Substitutions in a minibinder against the leucine-responsive regulatory protein

The target was the leucine-responsive regulatory protein from Pseudomonadota, a bacterial transcription regulator.

Target sequence: MSRLSLDDRDIAILSVLSREGRITKTALAERVNLSPTPCWERLRKLERAGLIRGYRADVSLTQLGPHVTVFVTVELESHRAESFQAFERAVAEYEEVVACWAIGGGYDYLMQVVTRDVASYQALVDAMLTARIGLARYFTYIVTKEVKSTVPPFDLLHAAAARD

Starting minibinder, 88 residues: GEVRLYRAELEIKAKDSDKSKILNVEYDAQEGSDIHILNIEGEVFDKDGKLKSLDLSYSATFDKDERAFNFKDMKGIKYIAKVLKSEQ

Modelled complex:
Amino acid sequence: MSRLSLDDRDIAILSVLSREGRITKTALAERVNLSPTPCWERLRKLERAGLIRGYRADVSLTQLGPHVTVFVTVELESHRAESFQAFERAVAEYEEVVACWAIGGGYDYLMQVVTRDVASYQALVDAMLTARIGLARYFTYIVTKEVKSTVPPFDLLHAAAARD
Amino acid sequence: GEVRLYRAELEIKAKDSDKSKILNVEYDAQEGSDIHILNIEGEVFDKDGKLKSLDLSYSATFDKDERAFNFKDMKGIKYIAKVLKSEQ
């Protein structure tokens, strides 16, 4: 599988766009020290390769209205491949589950859930239990304060890979 | 409403049982809600006096007069968890 070769200018474009998705083409070029045409060509390269998968608004949930963010650790009843696949298919159907990662170290998954309130969260978990999606153990960690949320450090990750 | 995390020492028993266990439990309470979420990991006595693991998040209601949580396990067995001490 071929990998797209990225230089420091490509990484700078990714870094700027991850924070300012509506930046103009001219402003982007200035920010990364390129003339407009080379910058546009690099941007299209990144989009066509799928490195930039899309653009979306960063919406303030706090201003939208009441919500709770919950992290749920999950251990399945069975550790057969079919059990993992069934759980993963089921999880995809719940709108409230905004992320789910398979993890190591004592639990099978970590889910990120967003609901209107704690009662809604519990109703979701009850629905999952009723649907028998394979939950054996789970624990609830409700976010009481968001201390930090930002984009990945593309410069750092690219520099580390280059040094190898 | 605001969600606050508490740490508590709870005396837990099945309803209509005289055997109890004391566990340290974290619970979440949302201002304006009577629903509390308890993460319980430990062994308690069931209604027949046998040891049973409680290894889940439980939805509980709080009784102010008794200073106790009421919750059910997945089989519908009712438990009472009396607050011995609590801090945020």

The site combined a target strand, running from Ala136 to Ile142, with a neighbouring helix that included Val118 and Gln122. All structures and binding effects described here were computed rather than measured. Each candidate was made from the best design so far, called the template, and compared with it.

1. Variant D28L+D55P showed a predicted loss in affinity. In the template, binder Asp28 on strand 2 rested against target Ile142, while the binder's loop residue Asp55 only grazed target Arg137 and Phe139. The candidate could not be placed reliably. Proline may have constrained the loop, but neither substitution could be blamed individually.

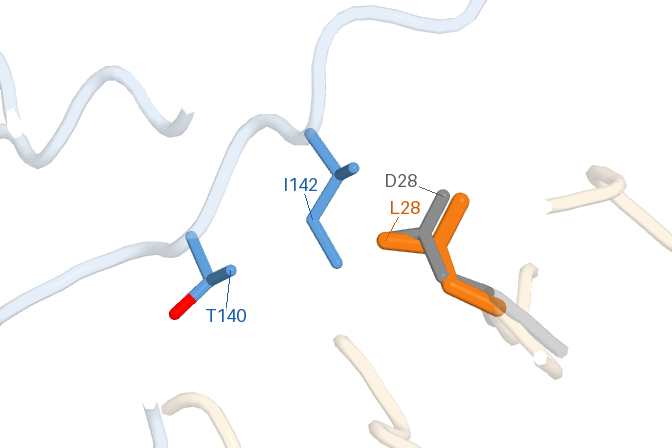
D28L near target Thr140 and Ile142, with the old side chain in gray, the new one in orange and target residues in blue. Here and below, any dashes link polar atoms that lie close in one sampled model; the text counts only contacts that most of the models share.

2. When I37Q was introduced, the predicted verdict for binding was severe impairment. Binder Ile37, on strand 3, had lain against target Val118 and Thr140, and no dependable binding mode emerged with glutamine. A polar amide probably made a poor replacement for a branched hydrocarbon between the target's helix and strand.

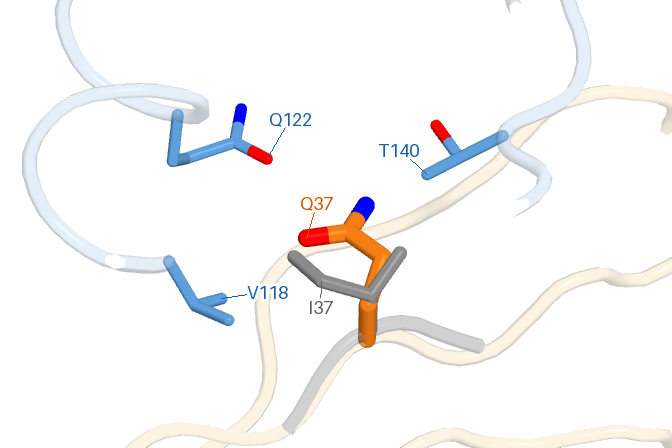
I37Q, laid onto the earlier design's pose, with target Val118, Gln122 and Thr140.

3. The modelled effect of N39K+S57G was greatly reduced target engagement. Binder Asn39, on strand 3, had hydrogen-bonded to the backbone of target Thr140. Binder Ser57, on strand 6, had paired backbone to backbone with target Tyr138 and also bonded to Thr140. The candidate's placement was uncertain, and either substitution could have disturbed this polar network.

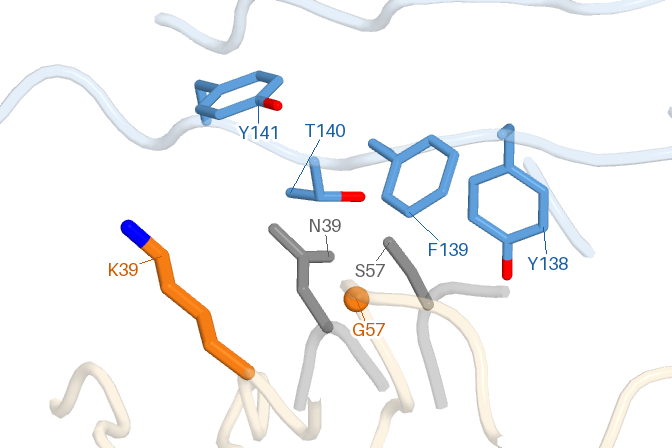
N39K+S57G beside target Tyr138, Phe139, Thr140 and Tyr141.

4. The E41W variant was predicted to be about as good a binder as the template. The binder's loop residue Glu41 had formed a salt bridge with target Arg137 and touched Phe139. Tryptophan gave up the bridge and lay against target Phe139 and Tyr141, so aromatic contact may have offset the lost charge pairing. The template kept Glu41.

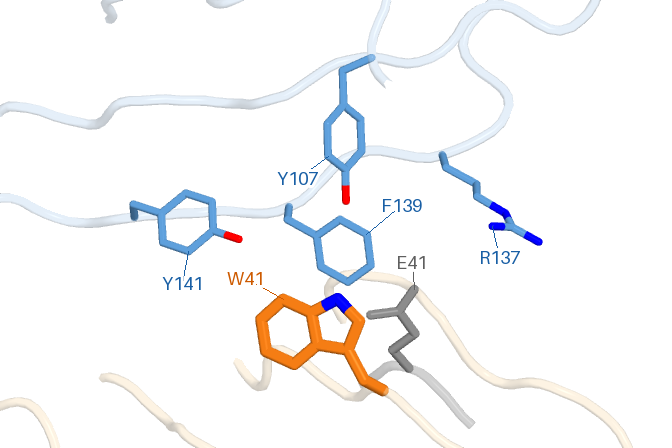
E41W with target Tyr107, Arg137, Phe139 and Tyr141.

5. All told, the Q30L variant was expected to bind more weakly. Binder Gln30, on strand 2, had contacted target Asp117 and Val118 and hydrogen-bonded to the Val118 backbone at the start of the helix. A leucine side chain cannot make that bond, a plausible reason for the loss, although the candidate gave no trustworthy complex to inspect.

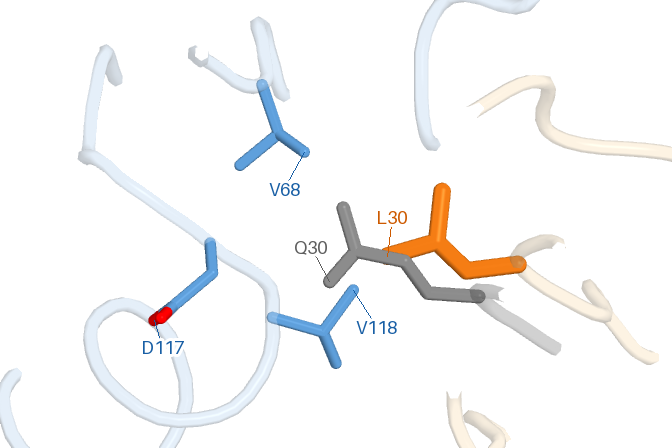
Q30L near target Val68, Asp117 and Val118.

6. Once S59F was made, the binder was predicted to grip the target more tightly than the template did. Binder Ser59, on strand 6, had reached only target Gln122, whereas phenylalanine met Tyr121, Gln122 and Val125 along the helix. Binder Ile35 also gained contact with target Val118. The ring probably buried nonpolar surface that serine was too small to cover. This candidate became the template.

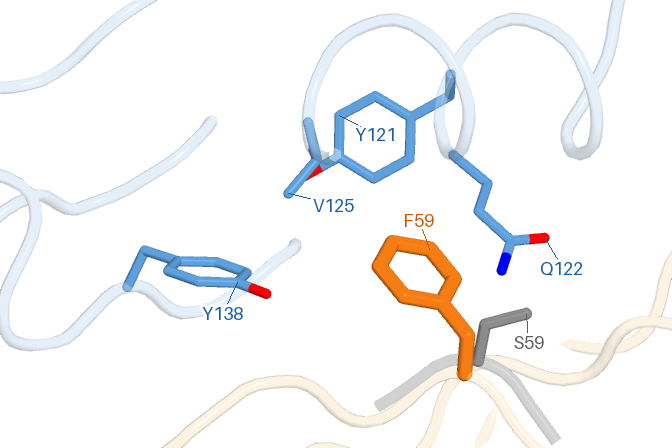
S59F with target Tyr121, Gln122, Val125 and Tyr138.

7. Variant D28K+I35R showed a large loss in computed affinity. The binder's loop residue Ile35 had covered target Val118, Ala119 and Gln122, and binder Asp28 had adjoined target Ile142. No convincing arrangement was found for the candidate. Arginine may have been too long and too charged for that mostly nonpolar helical patch, though its effect was not separated from that of the lysine.

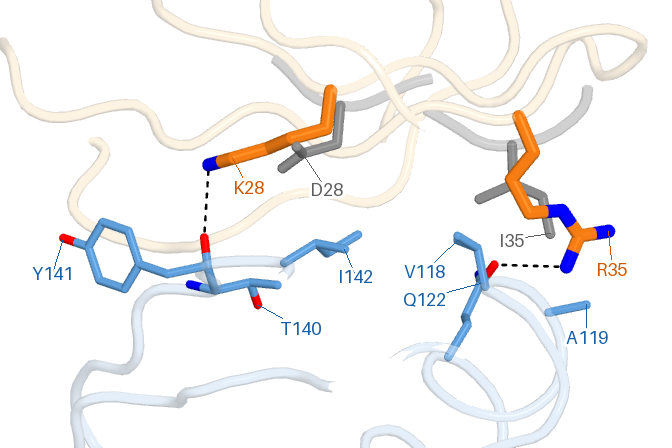
D28K+I35R with target Val118, Ala119, Gln122, Thr140, Tyr141 and Ile142.

8. With I37W+S57Y introduced, the prediction was for severely impaired binding. Binder Ile37 had nestled among target Val118, Tyr121 and Thr140, while binder Ser57 hydrogen-bonded to target Tyr138 and Thr140. Large aromatic rings at these close-fitting positions may have held the chains apart. The candidate's position was too uncertain to show whether one ring or both caused trouble.

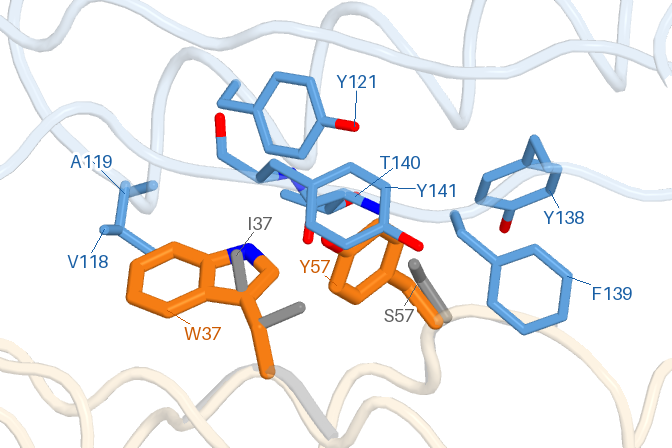
I37W+S57Y, laid onto the earlier design's pose, with target Val118, Ala119, Tyr121 and Tyr138 through Tyr141.

9. The computed effect of D28E+N39L was a steep fall in target engagement. Glutamate kept the charge of binder Asp28, next to target Ile142, but leucine removed the amide of binder Asn39, which had touched target Phe139 and bonded to the Thr140 backbone. Losing that bond seemed the likelier cause, although the substitutions came together and the new contacts could not be established.

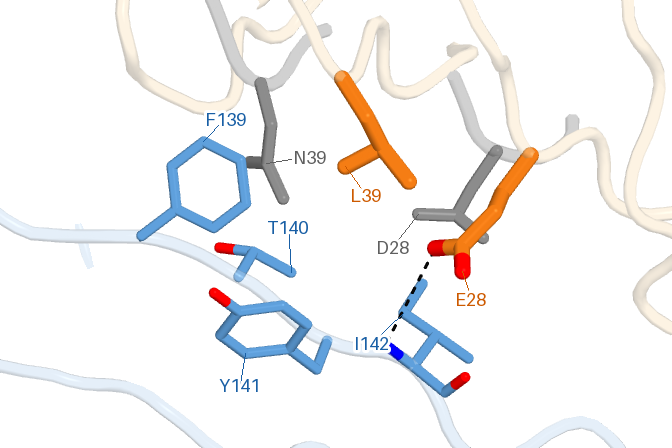
D28E+N39L beside target Phe139, Thr140, Tyr141 and Ile142.

10. The D55L variant was modelled as a far worse binder than the template. In this template, binder Asp55 lay against target Arg137, whereas leucine merely brushed Arg137, Tyr138 and Phe139. The substitution probably removed a favorable attraction between opposite charges without supplying any snug hydrophobic contact in return.

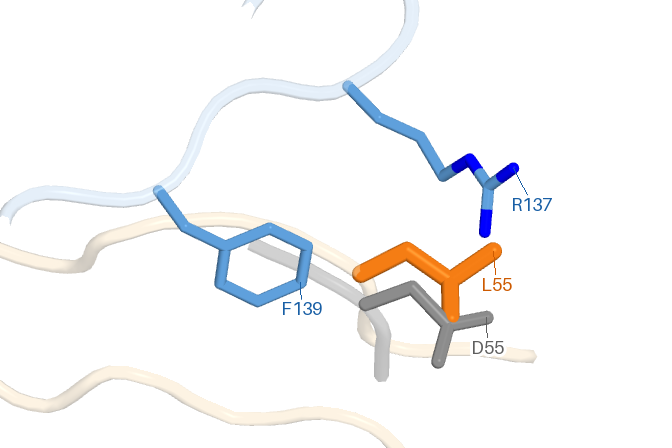
D55L near target Arg137 and Phe139.

11. Overall, the D28S+Q30I variant was predicted to bind more weakly. Binder Ser28 scarcely reached target Ile142. Binder Ile30 touched target Val118 and Ile142, but lacked glutamine's contact with Asp117 and its bond to the Val118 backbone. Elsewhere, binder Val3 and Leu5 gained contact with target Thr144, and binder Ile37 with target Ile142. These additions apparently did not repay the losses, consistent with the earlier result for Q30L.

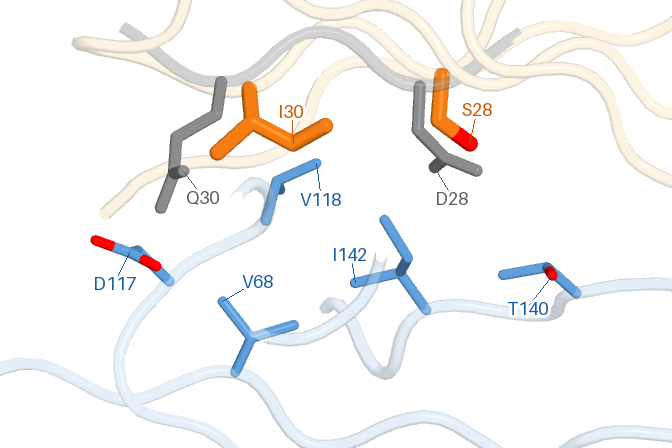
D28S+Q30I with target Val68, Asp117, Val118, Thr140 and Ile142.

12. Once D55I was made, the binder was expected to hold the target more loosely. Isoleucine replaced the contact between binder Asp55 and target Arg137 with glancing approaches to target Ala136 through Phe139. The penalty was smaller than with leucine, but both results suggested that an acidic side chain suited the neighbouring arginine better than a hydrocarbon did.

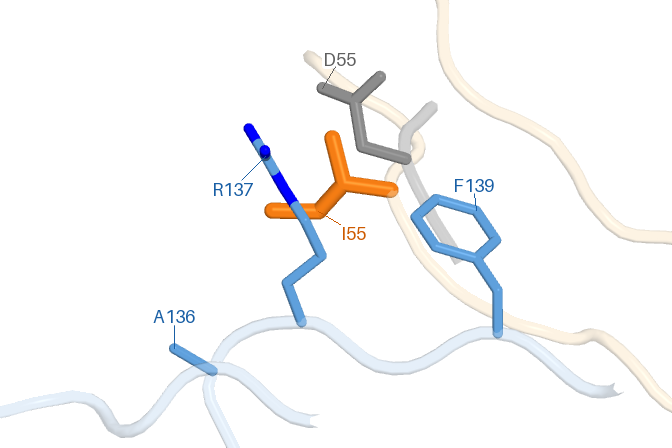
D55I near target Ala136, Arg137 and Phe139.

13. Variant L56G showed a large predicted gain in affinity. Binder Leu56, on strand 6, had leaned on target Arg137 and Tyr138, while glycine only skimmed Tyr138 and Phe139. However, binder Ser57 gained contact with target Phe139, and binder Met74 with target Leu129 and Ala136. Removing the side chain, or freeing the backbone, may have let the surrounding residues settle against the target. This candidate became the template, carrying S59F+L56G.

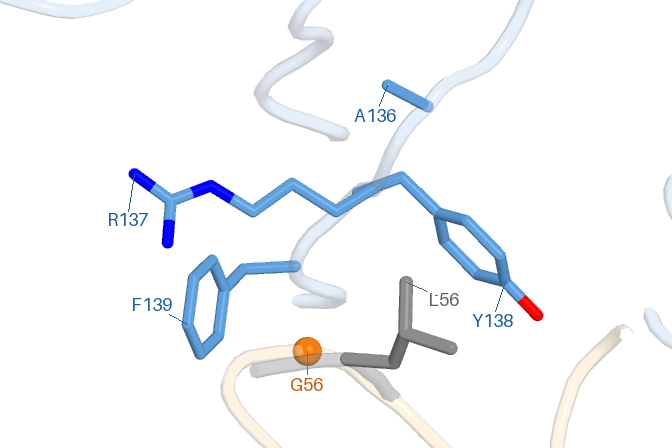
L56G beside target Ala136, Arg137, Tyr138 and Phe139.

14. When N39G was introduced, the computed verdict was a major impairment of binding. Binder Asn39 had touched target Phe139 and hydrogen-bonded to the Thr140 backbone, and glycine kept no consistent contact with the target. This substitution isolated position 39 and suggested that it needed a side chain able to reach across to the target strand.

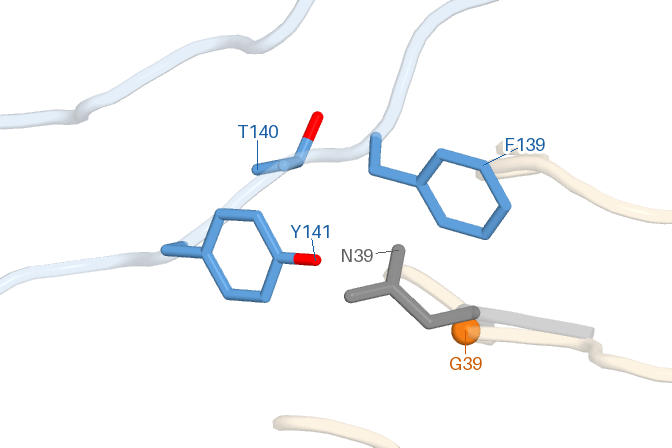
N39G with target Phe139, Thr140 and Tyr141.

15. The predicted effect of I37K was sharply reduced engagement. Binder Ile37 had occupied the space bounded by target Val118, Tyr121 and Thr140, and the lysine variant found no well-defined position on the target. Burying a charge there was probably costly. Together with I37Q, this pointed to a need for a nonpolar side chain.

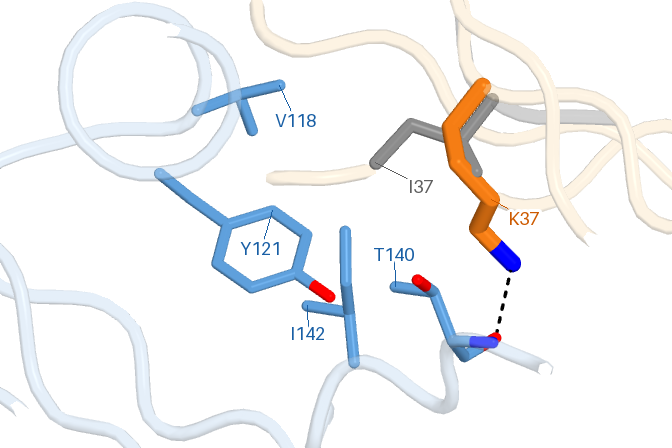
I37K near target Val118, Tyr121, Thr140 and Ile142.

16. The D28Y+N39R variant was predicted to be a better binder than the template. Binder Tyr28 kept the contact with target Ile142, added a hydrogen bond to its backbone and reached Tyr141. Binder Arg39 preserved the contact with target Phe139 and the bond to the Thr140 backbone, and also met Tyr141. Binder Ser57 traded one hydrogen bond to target Thr140 for close packing, and binder Met74 lost contact with target Tyr138. Wider coverage of the strand may explain the gain, which could be credited only to the pair. Both substitutions entered the template.

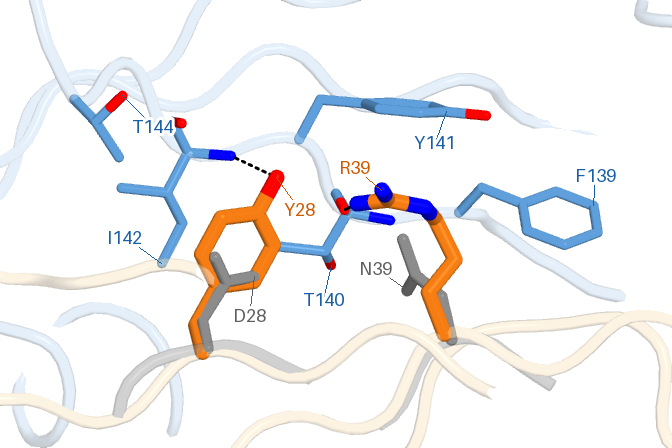
D28Y+N39R with target Phe139, Thr140, Tyr141, Ile142 and Thr144.

17. All told, the G56D variant was computed to bind far more weakly. Binder Asp56 touched target Arg137 and hydrogen-bonded to the Tyr138 backbone, and binder Met74 regained target Tyr138, while binder Ser57 lost its packing against target Thr140. These contacts did not readily explain so large a drop. Since leucine also fared much worse than glycine, a side chain here may have hindered the fit of the strands. The template kept Gly56.

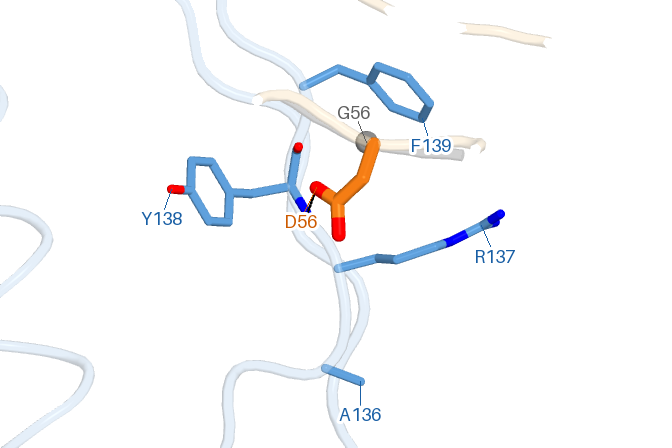
G56D beside target Ala136, Arg137, Tyr138 and Phe139.

The best design overall was candidate 16, carrying D28Y+N39R+L56G+S59F. It was predicted to bind far better than the starting design, and its interface was modelled with confidence.

Final sequence: GEVRLYRAELEIKAKDSDKSKILNVEYYAQEGSDIHILRIEGEVFDKDGKLKSLDGSYFATFDKDERAFNFKDMKGIKYIAKVLKSEQ

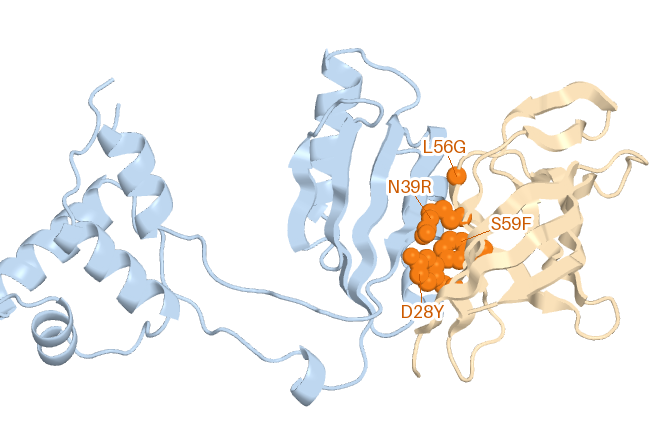
The whole final complex, with the target in pale blue, the binder in pale orange and side chains that differ from the start as orange spheres.

Along the target strand, the predictions favored a binder that hydrogen-bonded to the backbone while covering the nearby side chains. Binder Ser57 paired with target Tyr138, and the adjacent binder position 56 did best as glycine. Binder position 39 appeared to need a hydrogen-bonding side chain that reached target Thr140. Arginine there, together with tyrosine at 28, extended the interface over target Tyr141 and added a bond to Ile142. Binder position 55 did best as aspartate, which formed a salt bridge with target Arg137 in the final model, whereas position 41 accepted either glutamate or tryptophan.

On the target helix, the predictions favored nonpolar cover: isoleucine at binder positions 35 and 37 around target Val118, and phenylalanine at binder position 59 against target Tyr121, Gln122 and Val125. Binder Gln30 supplied a polar anchor to the Val118 backbone.

The predictions argued against polar or charged residues at binder position 37, aliphatic replacements at 30 or 55, glycine at 39, and leucine or aspartate at 56. Arginine at 35 and glycine or tyrosine at 57 also looked unfavorable, although each was tested only alongside another substitution.